Target, a DUF493 family protein from Bacteroidota: MDQDKLNQLRAKLDEVHQWPAVYMFKFILPNDHQKILHLKGLFNESVEFREQLSRNGNYVSITVKELVLNADTVFERYTHASKIEGIISL
Starting antibody Fv, heavy chain then light chain: VH: EVQLQQSGAELVKAGASVKLSCPASGLTLDDDDSHWVKQRPEQGLEWIGRIFPALGETKFDPKFQGKATITADTSSNTAYLQLSSLTSEDTAVYYCARDDLSYLAYWGQGTTLTVSS VL: DIQMTQSSSSFSVSLGDRVTITCKATEDVIKNVAWYQQKPGSAPRLLISGASTRATGVPSRFSGSGSGKDYTLSITSLQTEDVATYYCQQSWFSPSTFGGGTKLEIK

The site combines three kinds of surface on the target. There is a helix face with Gln34, Lys35 and His38, a patch around Ile28, Pro30 and Asn56 to Tyr59, and the C-terminal stretch from Ser82 to Leu90, where Glu85 brings a negative charge and Ile87, Ile88 and Leu90 are greasy. In the starting antibody, the heavy chain covered the Asn56 to Tyr59 patch and much of the C-terminal stretch, while the third light-chain loop sat over the helix face and the residues around Glu85. Both the structures and the binding changes described here came from a prediction model's view of the interface; nothing was measured in the lab. Residues are numbered straight along each chain, not by an antibody scheme. Each mutant was built on the best sequence so far, which I'll call the parent sequence.

The short version for asparagine in place of heavy Arg50: likely much worse binding. Arg50 sits in the second heavy-chain loop. In the parent sequence it formed a salt bridge with the target's Glu85, lay against Gly86, and used its side chain to hydrogen-bond the backbone of Ile87. The model could not place the asparagine mutant with confidence, so there were no new contacts to compare. The likely reason is charge: asparagine is shorter and neutral, so it cannot form a salt bridge with Glu85. The parent sequence stayed as it was.

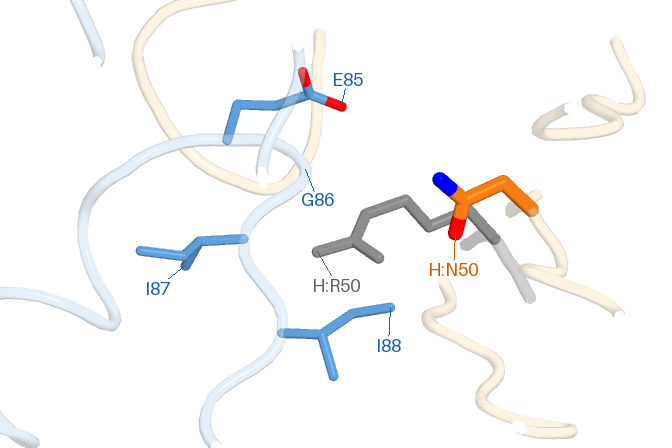
Asparagine in place of heavy Arg50, with the old side chain in gray, the new one in orange and the target's Glu85, Gly86, Ile87 and Ile88 in blue. Each close-up shows one of several predicted models, with close polar atoms joined by dashes; the text goes by what most predictions agree on, which may be fewer bonds.

Leucine in place of light Ser94 probably left the binder holding the target far less tightly. This serine is in the third light-chain loop. Its backbone paired with the backbone of the target's Lys83, and the residue also hydrogen-bonded Glu85 and rested against it. Again the model gave no trustworthy placement for the mutant. Leucine is larger than serine and has no hydroxyl, so it probably suited a small, polar spot beside Glu85 poorly. The mutation was not kept.

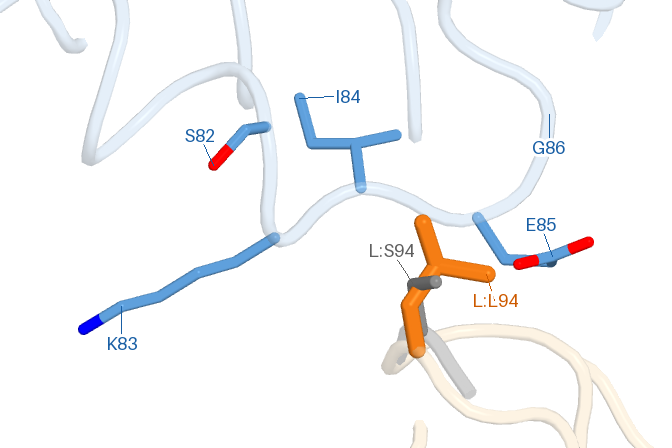
Leucine in place of light Ser94, laid onto the earlier design's pose, with the target's Ser82, Lys83, Ile84, Glu85 and Gly86.

For the mutant with alanine in place of light Ser91, predicted target affinity versus the parent sequence was similar. Ser91 is in the same light-chain loop, and its one listed contact was a hydrogen bond from its own backbone to the target's Lys35. Alanine made the same bond. That fits the result, since the mutation removed only a side-chain hydroxyl that had no listed role at the interface. With no gain, the parent sequence was retained.

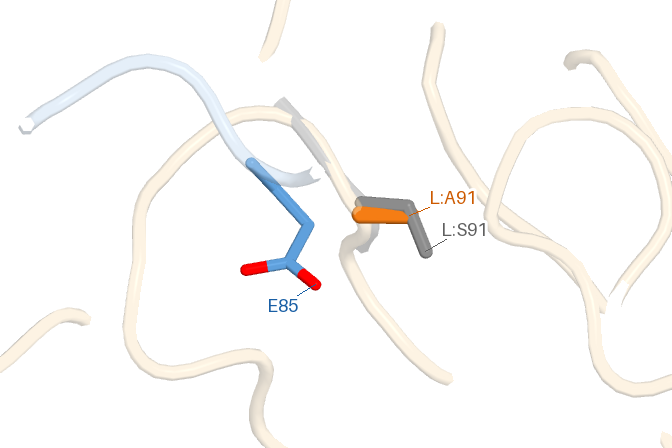
Alanine in place of light Ser91, with the target's Glu85.

Once valine took the place of light Trp92, the binder was expected to grip the target far more loosely than the parent sequence did. Trp92 lay across the target's Gln34, Lys35 and His38, and its backbone paired with that of Glu85. No reliable arrangement came out for the valine mutant. Valine is much smaller and not aromatic, so it probably could not cover the three helix residues that tryptophan had spanned. The tryptophan stayed.

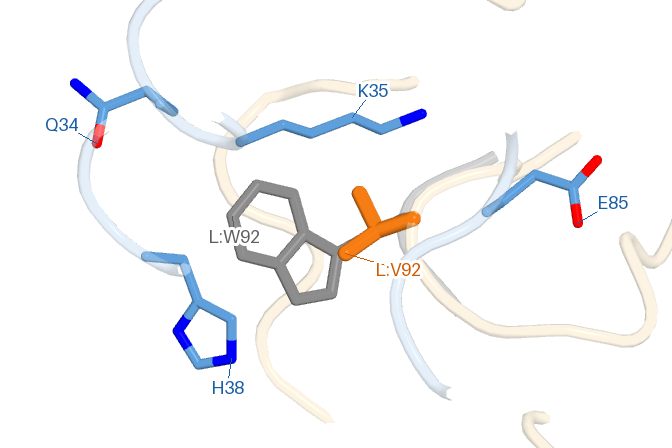
Valine in place of light Trp92, laid onto the earlier design's pose, with the target's Gln34, Lys35, His38 and Glu85.

Predicted binding strength for the mutant with phenylalanine in place of heavy Glu57 seemed higher than for the parent sequence. Glu57 is in the second heavy-chain loop, where it lay against the target's Ile88. Phenylalanine touched the same residue, so the partner did not change, only the chemistry facing it. An aromatic ring probably suits a greasy isoleucine better than a charged carboxylate does. This mutant became the new parent sequence.

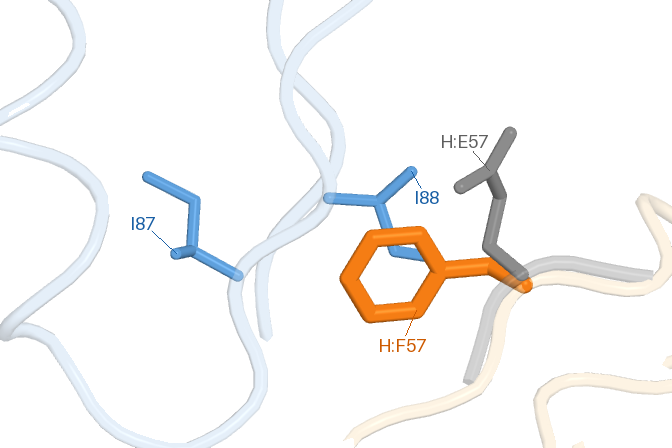
Phenylalanine in place of heavy Glu57, with the target's Ile87 and Ile88.

The next mutant carried two mutations, threonine in place of heavy Leu55 and arginine in place of heavy Leu101. With both applied, binding to the target was presumably enhanced. Leu55, in the second heavy-chain loop, had been against the target's Ile88, and Thr55 met Leu90 instead. Leu101, in the third loop, had touched Asn31 and Asn58, and Arg101 reached Pro30 and Asn58. Elsewhere, heavy Asp32 came up against the target's Tyr59, heavy Phe52 met Ile28, and heavy Asp99 hydrogen-bonded Tyr59. A longer, polar side chain may suit the mixed surface at position 101 better than leucine, but the two mutations arrived together, so neither can claim the gain. Both were carried forward.

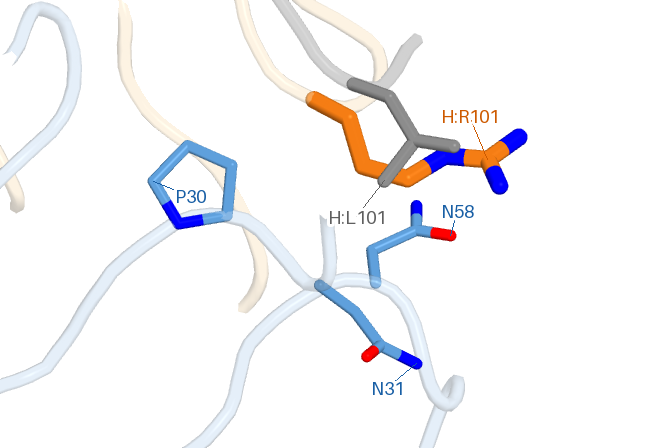
Arginine in place of heavy Leu101, from the mutant that also carried threonine in place of heavy Leu55, with the target's Pro30, Asn31 and Asn58.

The short version for glutamate in place of heavy Asp32: likely no change. Asp32, in the first heavy-chain loop, hydrogen-bonded the target's Asn56 and Asn58 and lay against Tyr59. Glutamate kept both hydrogen bonds but lost the contact with Tyr59. The two acids carry the same charge and differ by one carbon in length, which probably explains why the swap mattered so little. The parent sequence kept its aspartate.

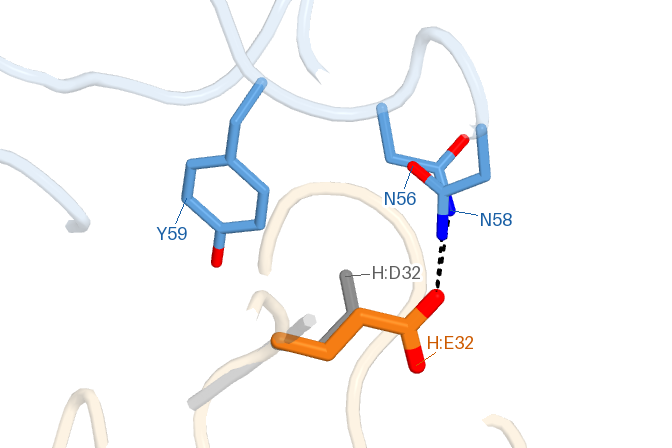
Glutamate in place of heavy Asp32, with the target's Asn56, Asn58 and Tyr59.

Tyrosine in place of light Ser94 probably left the binder holding the target far less tightly. The serine still had its backbone pairing with the target's Lys83 and its hydrogen bond to Glu85. Tyrosine also carries a hydroxyl, but at the end of a large ring, and the model was left unsure where the mutant should sit. Since leucine had fared just as badly here, size is a plausible common problem. The mutation was dropped.

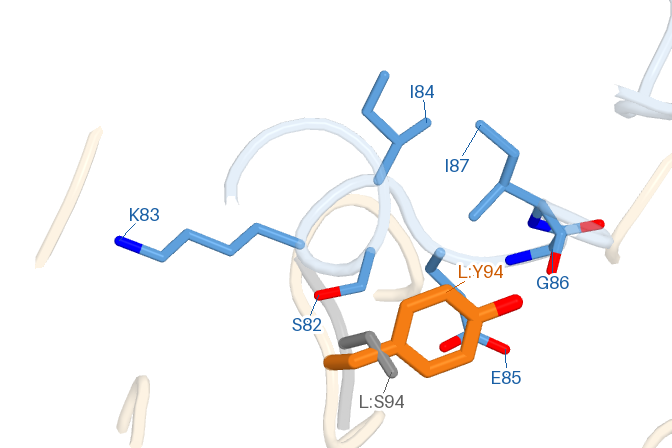
Tyrosine in place of light Ser94, laid onto the earlier design's pose, with the target's Ser82, Lys83, Ile84, Glu85, Gly86 and Ile87.

For the mutant with glutamine in place of heavy Arg101, predicted target affinity versus the parent sequence was lower. Arg101 had touched the target's Pro30 and Asn58, and glutamine kept only Asn58. Glutamine is polar too, but shorter and uncharged, so lost reach is a reasonable explanation. This mutant tested position 101 alone and favored arginine over glutamine, though it did not compare arginine with the original leucine. Arg101 stayed.

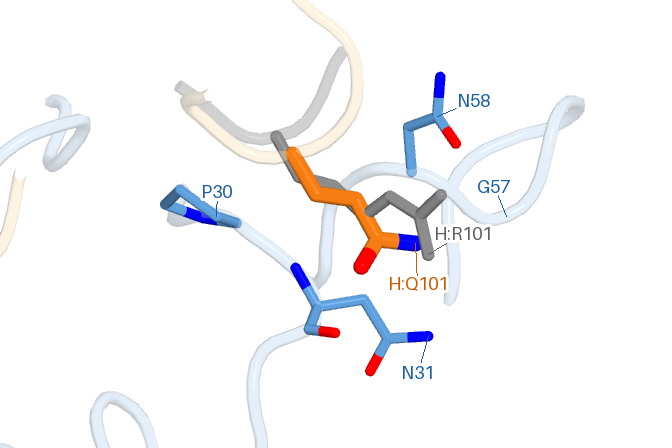
Glutamine in place of heavy Arg101, with the target's Pro30, Asn31, Gly57 and Asn58.

Once lysine took the place of light Ser94, the binder was expected to grip the target far more loosely than the parent sequence did. On paper, a positive charge near the target's Glu85 might look attractive. However, the serine was already hydrogen-bonded to Glu85, with its backbone paired to Lys83, and the model had no confidence in any placement of the lysine mutant. Lysine is long as well as charged, so its bulk probably outweighed any attraction to Glu85. The serine was kept again.

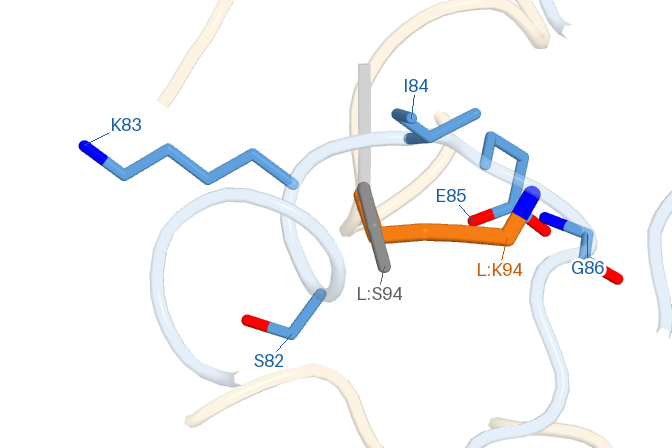
Lysine in place of light Ser94, laid onto the earlier design's pose, with the target's Ser82, Lys83, Ile84, Glu85 and Gly86.

Predicted binding strength for the mutant with tyrosine in place of light Trp92 seemed higher than for the parent sequence. Tyrosine stayed against the target's Gln34, Lys35 and His38, kept the backbone pairing with Glu85, and added a hydrogen bond to His38. On the heavy chain, Asp100 gained a hydrogen bond to Asn58, while Asp32 lost contacts with Asn56 and Tyr59, and Asp33 lost its hydrogen bond to Tyr59. The likely benefit is an aromatic ring that also brings a hydroxyl to a polar helix face. Tyr92 went into the new parent sequence.

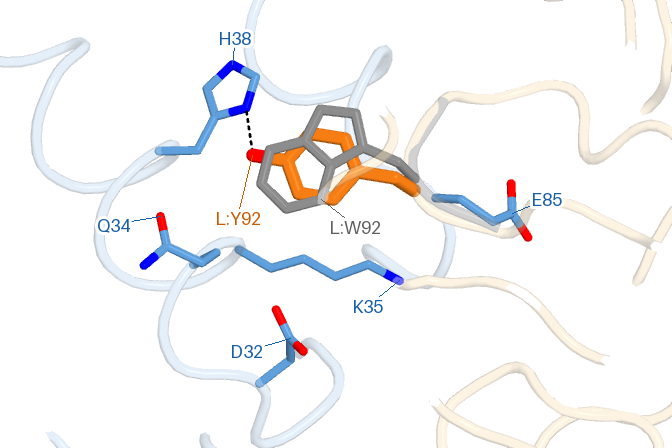
Tyrosine in place of light Trp92, with the target's Asp32, Gln34, Lys35, His38 and Glu85.

With isoleucine in place of heavy Phe52, binding to the target was presumably much reduced. Phe52, in the second heavy-chain loop, had been in contact with the target's Ile28 and Ile88. Isoleucine held on to Ile88 and met Tyr59, but lost Ile28. Around it, heavy Arg50 lost its hydrogen bond to the backbone of Ile87, Thr55 came away from Leu90, and Phe57 came away from Ser89. Isoleucine is greasy too, so the smaller, non-aromatic side chain is the likelier problem. Phe52 was retained.

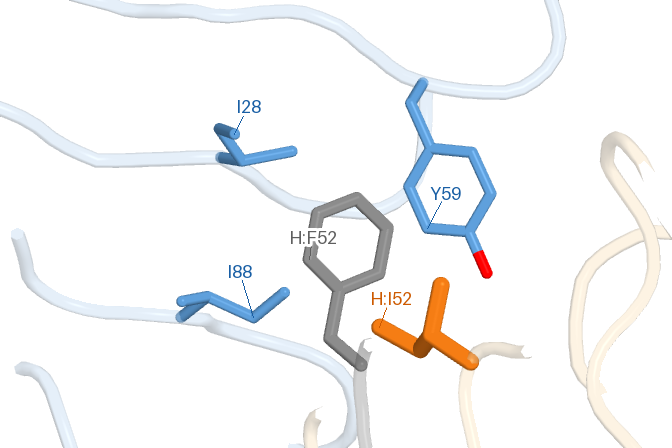
Isoleucine in place of heavy Phe52, with the target's Ile28, Tyr59 and Ile88.

The short version for isoleucine in place of light Ser96: likely no change. Ser96, in the third light-chain loop, rested against the target's Glu85, and isoleucine did the same. Two heavy-chain contacts disappeared, Thr55 with Leu90 and Asp100 with Asn58, without a visible cost in the prediction. A greasy side chain probably has little to gain beside a charged glutamate. The parent sequence was unchanged.

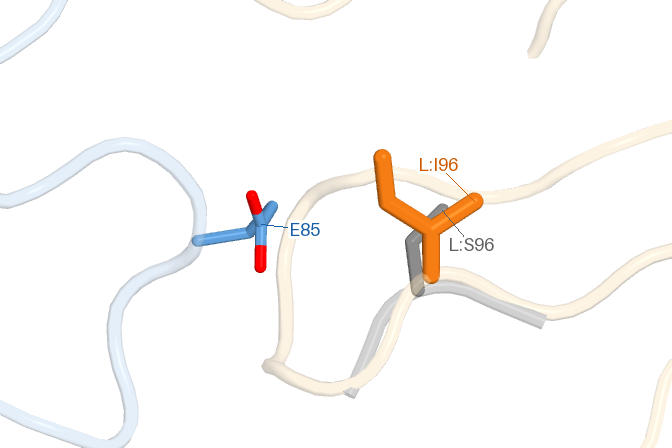
Isoleucine in place of light Ser96, with the target's Glu85.

Arginine in place of light Tyr92 probably left the binder holding the target far less tightly. Arginine kept the hydrogen bond to the target's His38, some contact with that residue, and the backbone pairing with Glu85. It lost the contacts with Gln34 and Lys35. Losing the aromatic ring and placing a positive charge near Lys35 are both plausible reasons. Tyr92 stayed.

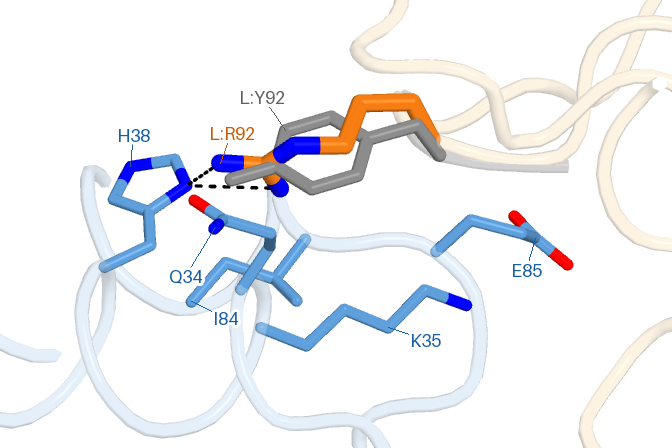
Arginine in place of light Tyr92, with the target's Gln34, Lys35, His38, Ile84 and Glu85.

For the mutant with methionine in place of heavy Asp33, predicted target affinity versus the parent sequence was higher. Asp33, in the first heavy-chain loop, had only slight contact with the target's Tyr59, Gly86 and Ile88, whereas methionine lay firmly against all three. Heavy Asp32 also regained its hydrogen bonds to Asn56 and Asn58 and its contact with Tyr59, while contacts from Thr55, Phe57 and Asp100 were lost. A greasy, uncharged side chain probably suits this largely nonpolar spot better than an acid. The mutation was accepted.

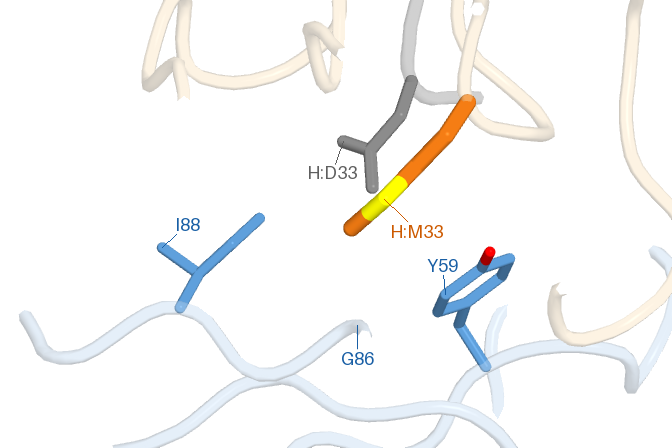
Methionine in place of heavy Asp33, with the target's Tyr59, Gly86 and Ile88.

That mutant was the overall best, predicted to bind far better than the starting antibody. It carried Met33, Thr55, Phe57 and Arg101 in the heavy chain and Tyr92 in the light chain.

Final sequence, heavy chain then light chain: VH: EVQLQQSGAELVKAGASVKLSCPASGLTLDDDMSHWVKQRPEQGLEWIGRIFPATGFTKFDPKFQGKATITADTSSNTAYLQLSSLTSEDTAVYYCARDDRSYLAYWGQGTTLTVSS VL: DIQMTQSSSSFSVSLGDRVTITCKATEDVIKNVAWYQQKPGSAPRLLISGASTRATGVPSRFSGSGSGKDYTLSITSLQTEDVATYYCQQSYFSPSTFGGGTKLEIK

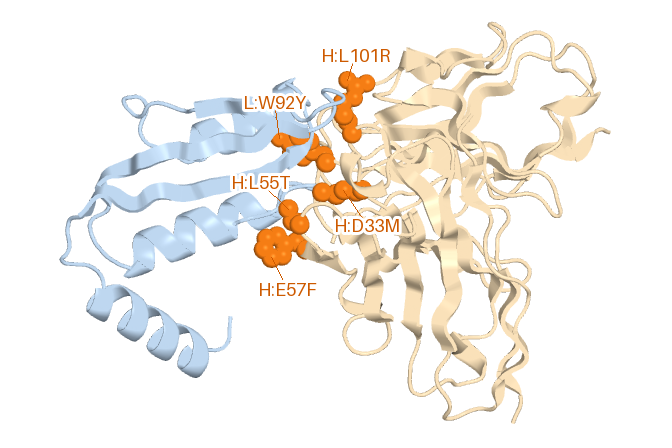
The whole final complex, with the target in pale blue, the binder in pale orange and the side chains that differ from the start as orange spheres.

As for what this target wants from a binder, the predictions favored matching each part of the site separately. Around Glu85 to Ile87, they favored arginine at heavy 50, and neutral asparagine was a poor substitute. Against the greasy C-terminal stretch and Tyr59, they favored nonpolar side chains: phenylalanine at heavy 52, where isoleucine fell well short, phenylalanine over glutamate at heavy 57, and methionine over aspartate at heavy 33. The acid next door at heavy 32 was a different case. It faced Asn56 and Asn58, and either aspartate or glutamate served.

Over Gln34, Lys35 and His38, light 92 called for an aromatic side chain. Tyrosine was favored over tryptophan, while valine and arginine were both much worse. Light 94 was best left as serine, since leucine, tyrosine and lysine all failed badly there. Light 91 and 96 each tolerated the one change tried, so they look like poor places to seek large gains. At heavy 101, arginine was favored over glutamine, but its advantage over leucine remains tied to the threonine that arrived with it at heavy 55, whose own effect is unknown.

The things to avoid, then, are bulk at light 94, loss of the ring at light 92 or heavy 52, and loss of the positive charge at heavy 50.